Client: What surface does this antibody Fv cover? The target is an Actinomadura protein containing an RNA polymerase sigma factor 70 region 4 type 2 domain.

Target: MGKHTGSLAPGLPGERARPAVVARAFQTLPSAHREILTETVFRDRSVNEAAATLGVPVDVVKVRVYHALRALNTALSAPHPMM

Starting design: VH: EVQLVESGGGLVQPGGSLRLSCAASGFMFDFRVMNWVRQAPGKGLEWVGEIKNKVDGGTTHYAESVKGRFTISRDDSKNSLYLQMNSLKTEDTAVYYCARGPLLFGGIYLHNNKDSPWGQGTTVTVSS VL: DIVMTQTPLSLSVTPGQPASISCKSSQSLLDSDGKTYLNWVLQKPGQSPQRLIYEVSNRDSGVPDRFSGSGSGTDFTLKISRVEAEDVGVYYCMQDLTYWTFGQGTKLEIK

Folding the sequences together gives this model.
Amino acid sequence: MGKHTGSLAPGLPGERARPAVVARAFQTLPSAHREILTETVFRDRSVNEAAATLGVPVDVVKVRVYHALRALNTALSAPHPMM
Amino acid sequence: EVQLVESGGGLVQPGGSLRLSCAASGFMFDFRVMNWVRQAPGKGLEWVGEIKNKVDGGTTHYAESVKGRFTISRDDSKNSLYLQMNSLKTEDTAVYYCARGPLLFGGIYLHNNKDSPWGQGTTVTVSS
Amino acid sequence: DIVMTQTPLSLSVTPGQPASISCKSSQSLLDSDGKTYLNWVLQKPGQSPQRLIYEVSNRDSGVPDRFSGSGSGTDFTLKISRVEAEDVGVYYCMQDLTYWTFGQGTKLEIK
Repeated sequence: MGKHTGSLAPGLPGERARPAVVARAFQTLPSAHREILTETVFRDRSVNEAAATLGVPVDVVKVRVYHALRALNTALSAPHPMM
Repeated sequence: EVQLVESGGGLVQPGGSLRLSCAASGFMFDFRVMNWVRQAPGKGLEWVGEIKNKVDGGTTHYAESVKGRFTISRDDSKNSLYLQMNSLKTEDTAVYYCARGPLLFGGIYLHNNKDSPWGQGTTVTVSS
Repeated sequence: DIVMTQTPLSLSVTPGQPASISCKSSQSLLDSDGKTYLNWVLQKPGQSPQRLIYEVSNRDSGVPDRFSGSGSGTDFTLKISRVEAEDVGVYYCMQDLTYWTFGQGTKLEIK
């Protein structure tokens, strides 16, 4: 079984994940991942704004976002028959 | 604070080559689809192509008018986008803009409705 | 490819009067996420393009509320309730559902 449940296929802009599917996967994440994704991805705060808010260098923000996005992607890949 | 700055434009002969750069700052460049758009003198906007983030394979897609001649690449360590233009034609004369696309990670498009900054553009003139 | 068609291609408007620009797409811009991927972009004379409206009706930050977008499916409209001198330029509708496609542009001038 090589497919992602609920994932959009790469390169197909019209196959975006439904908000409810993303929200469910988001809720399974540790709070630190939820916090950084909320500020940077969902609220679209600049890297500089997030770095200032968290009191860390810009590169640290990027690393945290990367790991949080990996965790979200893994959660979205979990099998879900209804999706 | 989000900024996109294009450079590398100039005068070049038909059949020649030119490489454009776009320096990005103030956002998560690594996770964004990036686009090139051009505008010939006195004409409308024309999409040139896109490149996806490297995690999703860094794949590209091009308008038919430039396919096979133009190559989009990116260097995430420098927050930079590039357009390599080969076999240039007079109809490639235009102002070239880089533009930020949606956030993409692991095959998932996230939060595609934010600030859509455009750079100031860089001018390419292809003439004998 | 999704073709975007604008009408009119040119408008000349007395200051203070309303203006309306129509945009039609060759296929629905509604995606499975419930969003409609239609934008309005303004290019003022001598300037870079700037987005005014995203997802049909959402104004970008700093865009005056005299600009409003509406429509669904394949038919969209940009309205300016009271045109001002600073509104001159070329208005493009643009879809970003499947790559990007622009309409031909509508040039807005002041009488």

Consultant: It covers a hydrophobic helical face around V41, V65 and L69, the charged residues D44 and K62, and a loop carrying R16. Target residues have no prefix, H: and L: mark the antibody's heavy and light chains, and numbering is sequential along each chain. All structures and binding outcomes here are computed predictions rather than measurements.

Client: How does the mutant L:Y37P/L:T98Q fare?

Consultant: L:Y37 rests against R16, while L:T98 has no lasting contact. The mutant ranks lower, so the start remains the working design. Its placement is too uncertain to read contacts from, though proline may distort CDR-L1.

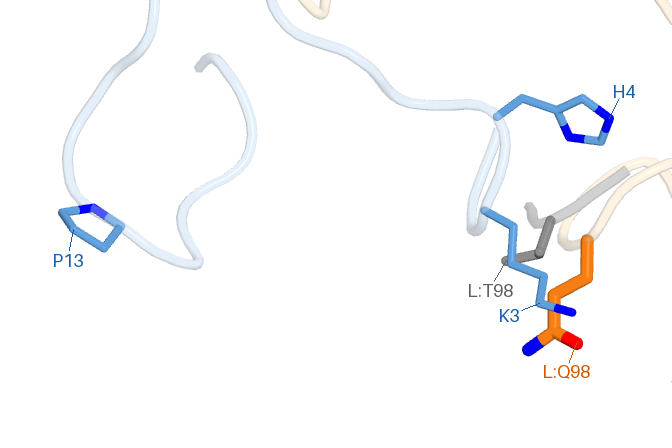
L:T98Q is shown with K3, H4 and P13, with the old side chain gray, the new one orange and target residues blue. The close-ups each come from a single predicted structure, whose polar contacts are dashed; the text counts only contacts that most of the models share.

Client: What about H:K52R/H:H111F?

Consultant: H:K52 has no steady partner, and H:H111 in CDR-H3 touches V41. The pair is favored by the calculation and becomes the working design. H:R52 hydrogen-bonds to the L12 backbone, and H:F111 meets V22 and F42. Arginine's reach and phenylalanine's fit to a nonpolar patch could each contribute.

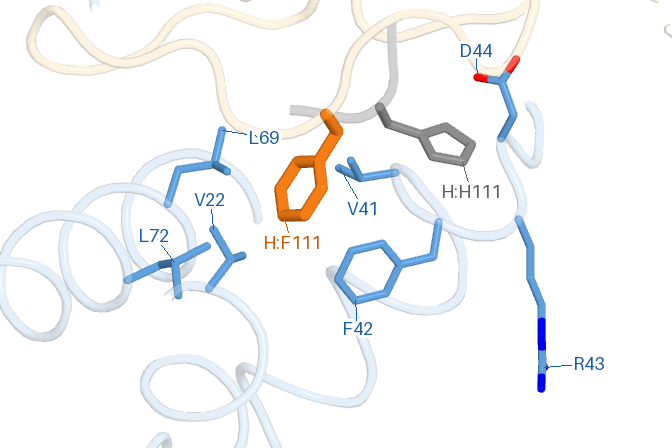
H:H111F is shown with V22, V41 and F42.

Client: And H:D30T/L:Y37Q?

Consultant: H:D30 forms a salt bridge with K62, and L:Y37 lies against R16. This is a large predicted loss. H:T30 lets go of the target, and although L:Q37 still touches R16, the backbone hydrogen bond from L:L97 to that arginine disappears. Weakening two separate anchors is the likely cost.

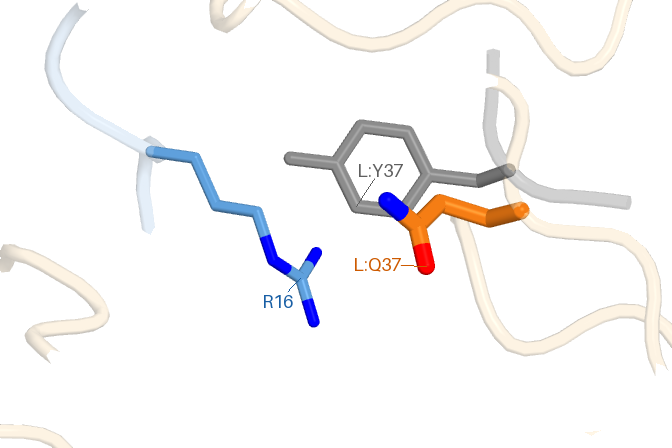
L:Y37Q is shown with R16.

Client: What happens with H:L104I/L:D33S?

Consultant: H:L104 grazes G14, and L:D33 sits against R16. The mutant is far inferior by the score. H:I104 makes no steady contact, L:S33 only brushes R16 and R18, and the L:L97 bond to R16 is lost again. Arginine probably prefers an acidic neighbor, but the heavy-chain mutation may share the blame.

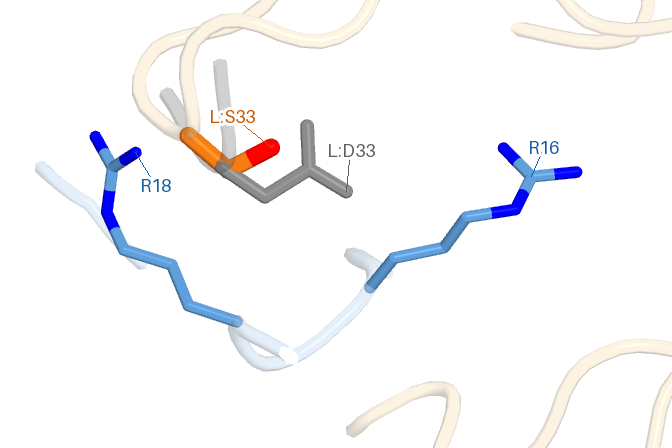
L:D33S is shown with R16 and R18, with the old binder laid onto the new pose.

Client: How about H:G57L/H:I108H?

Consultant: H:G57 in CDR-H2 has no stable contact, and H:I108 in CDR-H3 leans on L76. The ranking is essentially unchanged, so neither mutation is kept. H:L57 finds no partner, while H:H108 hydrogen-bonds to E15 and N73. Those polar contacts may simply offset the lost hydrophobic one.

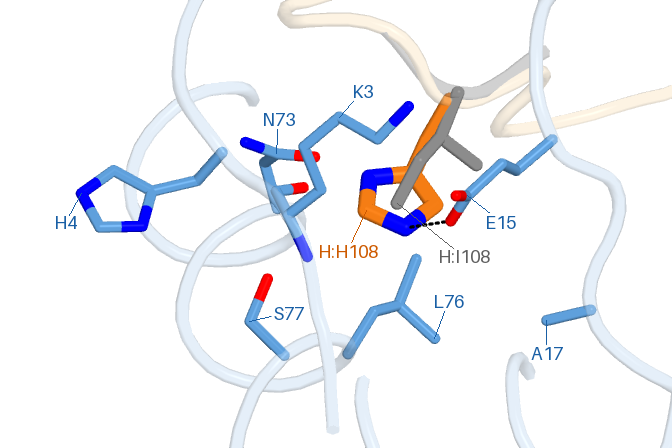
H:I108H is shown with E15, N73 and L76.

Client: What does H:L103V/H:I108R do?

Consultant: H:L103 touches V41 and L69, and H:I108 touches L76. The pair is predicted to stabilize the complex and is carried forward. H:V103 retains only L69. H:R108 keeps L76, forms a salt bridge with E15 and hydrogen-bonds to N73 and S77. Elsewhere, H:L110 reaches L69 and H:D76 gains a backbone hydrogen bond to K62. Arginine plausibly suits this mixed site through its nonpolar stem and charged tip, though its effect is not isolated.

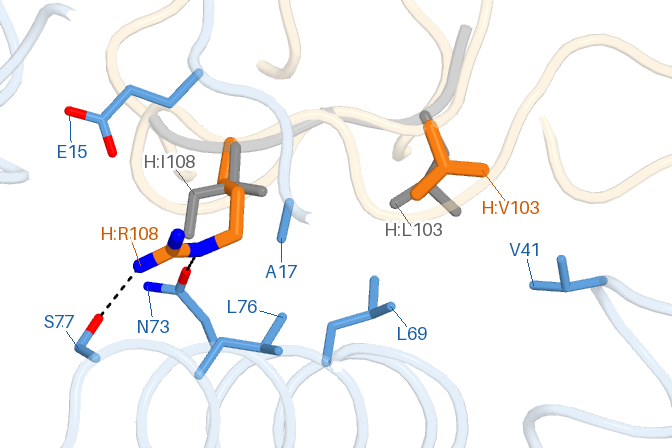
H:L103V/H:I108R is shown with E15, V41, L69, N73, L76 and S77.

Client: And H:R108A/H:Y109K?

Consultant: H:R108 holds the network just described, while H:Y109 lies on G14 and R16 and pairs its backbone with that of E15. This mutant ranks far lower. H:A108 only skims V22 and L76, H:K109 disengages, and the binder shifts, losing the H:R52 bond to L12. New contacts with A17, V41 and P13 apparently cannot replace that grip.

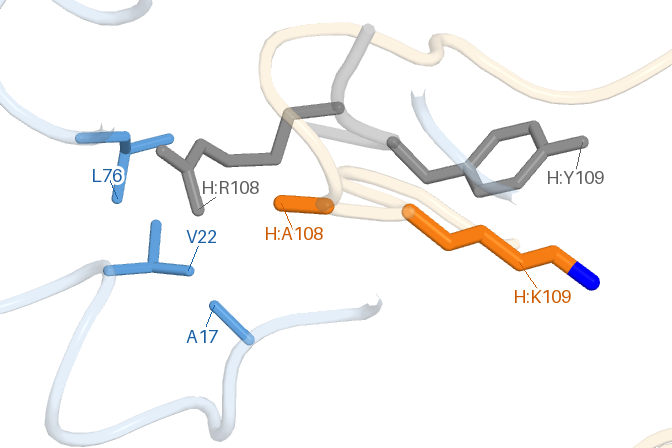
H:R108A/H:Y109K is shown with A17, V22 and L76, with the old binder laid onto the new pose.

Client: What comes of H:G106L/H:Y109F?

Consultant: H:G106 lightly touches N73, and H:Y109 holds the stretch from G14 to R16. The calculation finds little difference, and the working design stays. H:F109 reproduces the tyrosine's contacts, suggesting that the ring matters more than the hydroxyl. H:L106 merely grazes R70 and N73, while H:L110 loses L69.

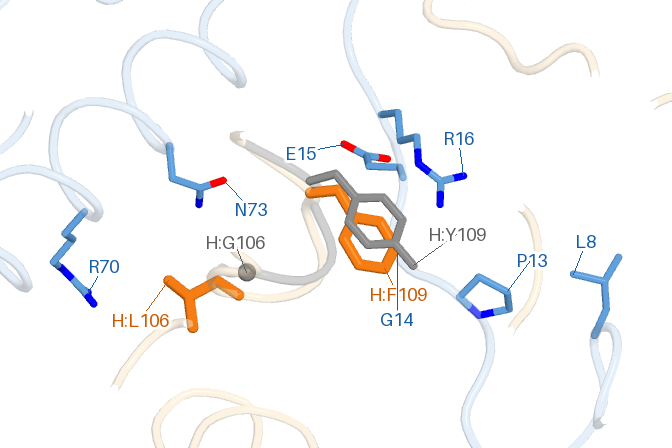
H:G106L/H:Y109F is shown with G14, E15, R16, R70 and N73.

Client: How does H:D30E/H:G106M compare?

Consultant: H:D30 pairs its charge with K62, and H:G106 just reaches N73. The mutant is disfavored by the calculation. H:E30 touches K62 without a salt bridge, the H:D76 bond to K62 goes, and H:M106 makes only glancing contacts. Glutamate may be too long to position its charge well, although methionine could also carry a cost.

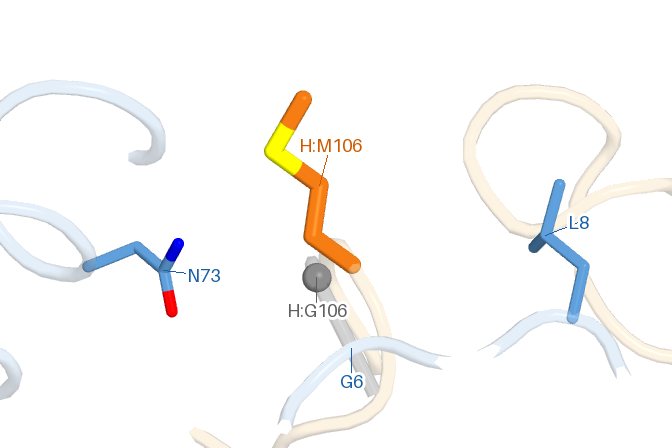
H:G106M is shown with G6, L8 and N73.

Client: What about H:F31L/H:Y109K?

Consultant: H:F31 in CDR-H1 spans V65, Y66 and L69, and H:Y109 covers G14 and R16. The predicted loss is large. H:L31 keeps only V65, H:K109 puts a positive charge beside R16, and the binder shifts, losing hydrogen bonds to L12 and E15. Reduced hydrophobic coverage and charge repulsion are both plausible causes.

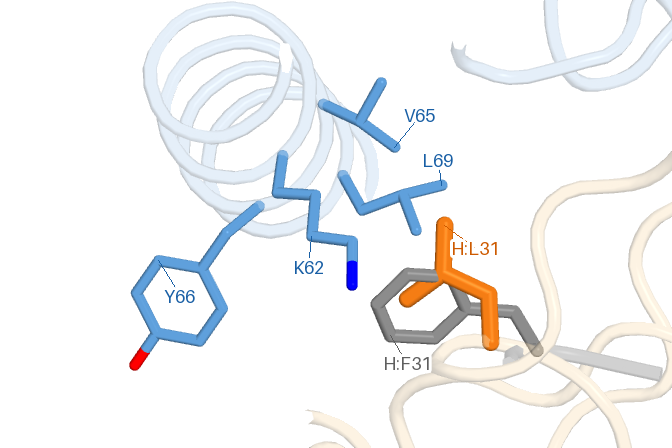
H:F31L is shown with V65, Y66 and L69.

Client: And H:M28I?

Consultant: H:M28 in CDR-H1 contacts T40, V47, K62 and V65. This mutant is superior by the score and becomes the working design. H:I28 keeps just T40 and V47, and H:D115 no longer sits close to the like-charged D44. A stiffer branched side chain or reduced repulsion might help, but the contacts alone do not settle why.

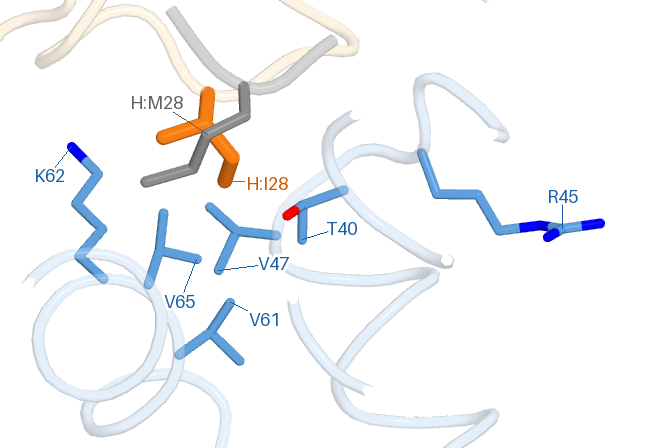
H:M28I is shown with T40, V47, K62 and V65.

Client: What happens with H:F27E/H:Y109G?

Consultant: H:F27 brushes D44, R45 and S46, while H:Y109 rests on the R16 loop. The pair is predicted to destabilize the complex greatly. H:E27 brings negative charge near D44, and H:G109 hardly reaches E15 and R16. The binder shifts, breaking the backbone bond between H:G107 and E15. Repulsion and the missing ring probably both matter.

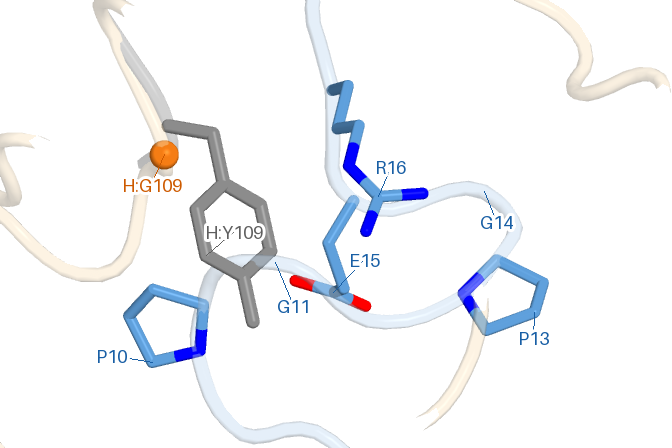
H:Y109G is shown with G14, E15 and R16.

Client: How does H:G107Y fare?

Consultant: H:G107 contacts E15 backbone to backbone. The mutant ranks about level and is not kept. H:Y107 preserves that bond and adds contacts with L8 and P10, while H:R108 gains a bond to the N73 backbone. There seems to be room for a ring, but these contacts do not explain the lack of a gain.

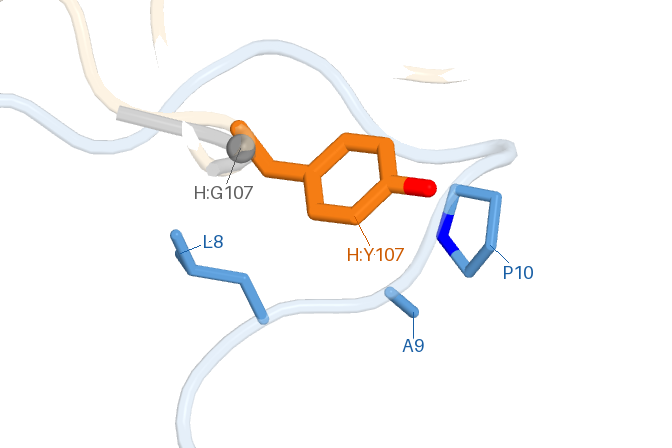
H:G107Y is shown with L8, A9 and P10.

Client: And H:R100P/L:Y99W?

Consultant: H:R100 forms a salt bridge with D44, and L:Y99 in CDR-L3 hydrogen-bonds to the G11 backbone. The calculation strongly disfavors this mutant. Both interactions vanish and H:D115 again lies near D44, although L:W99 settles against G11, L12 and P13. The lost polar pairings may be responsible, and proline could also strain the base of CDR-H3.

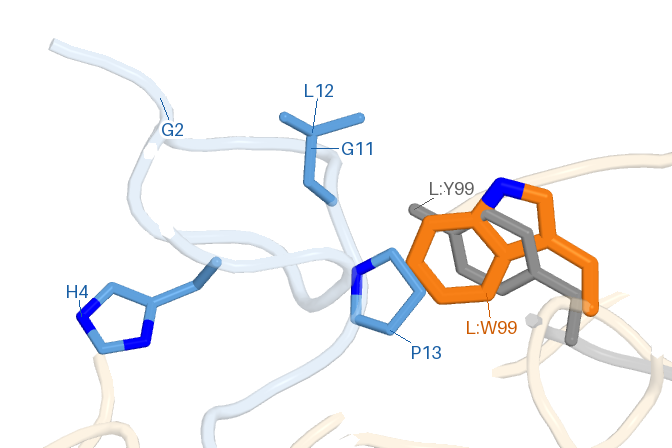
L:Y99W is shown with G11, L12 and P13.

Client: What does H:Y109D/L:Y37R do?

Consultant: Both tyrosines lie against R16, and L:Y37 also hydrogen-bonds to it. The mutant ranks much lower. Neither replacement holds a contact, and the shifted binder loses interactions with L12 and E15. An acid seemingly cannot stand in for the ring here, at least alongside an arginine that may repel R16.

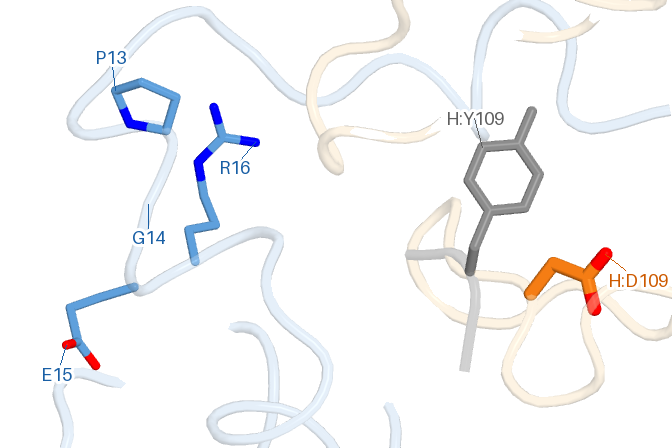
H:Y109D is shown with G14, E15 and R16.

Client: How about L:Q27W?

Consultant: L:Q27 in CDR-L1 has no regular target partner. There is no clear predicted gain or loss, so the working design stands. L:W27 meets A9 and P10, and H:R52 and L:Y99 reach P13, but H:R52 loses its bond to L12. These changes may cancel out.

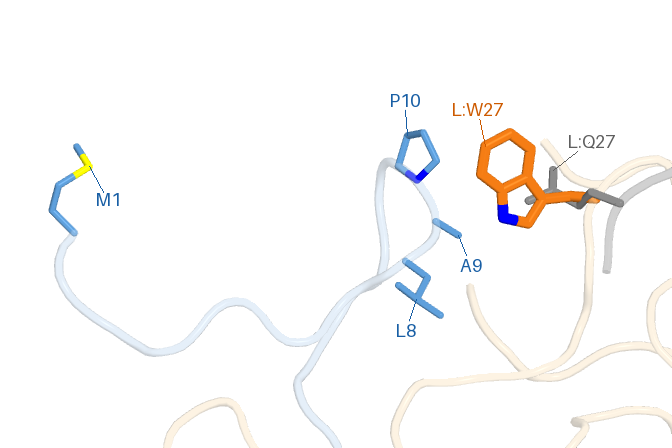
L:Q27W is shown with L8, A9 and P10.

Client: Which design ranks highest overall?

Consultant: The one carrying H:M28I/H:K52R/H:L103V/H:I108R/H:H111F, with the light chain unchanged. It is far superior to the start by the score, and its interface is predicted with confidence.

Final design: VH: EVQLVESGGGLVQPGGSLRLSCAASGFIFDFRVMNWVRQAPGKGLEWVGEIRNKVDGGTTHYAESVKGRFTISRDDSKNSLYLQMNSLKTEDTAVYYCARGPVLFGGRYLFNNKDSPWGQGTTVTVSS VL: DIVMTQTPLSLSVTPGQPASISCKSSQSLLDSDGKTYLNWVLQKPGQSPQRLIYEVSNRDSGVPDRFSGSGSGTDFTLKISRVEAEDVGVYYCMQDLTYWTFGQGTKLEIK

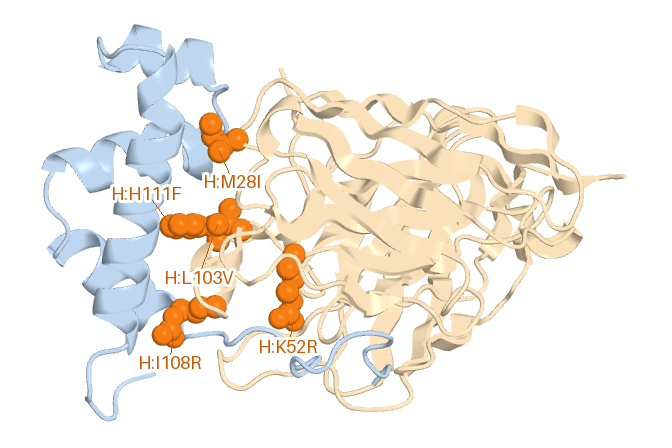
The final complex is shown with the target pale blue, the binder pale orange and side chains that differ from the start as orange spheres.

Client: So what does this target want from a binder?

Consultant: On the helical face, the predictions favor hydrophobic side chains: isoleucine at H:28 against T40 and V47, aromatics at H:31 and H:105 over Y66 and L69, and H:F111 among L37, V41, F42, L69 and L72, supported by H:V103 and H:L110. Around that face they favor matched charges, with aspartate at H:30 for K62 and arginines at H:32 and H:100 for D44.

Along the target's loop, they favor arginine at H:52 for the L12 backbone and at H:108 to link E15 with the nearby helix. R16 is best surrounded by rings at H:109 and L:37 and acids at L:31 and L:33. Most mutations come in pairs, so these individual preferences are largely inferences.

The predictions argue against removing those rings, breaking the salt bridges, placing like charges beside R16 or D44, or putting proline at contact positions. Extra bulk toward L8, A9 and P10 adds contacts without a predicted gain.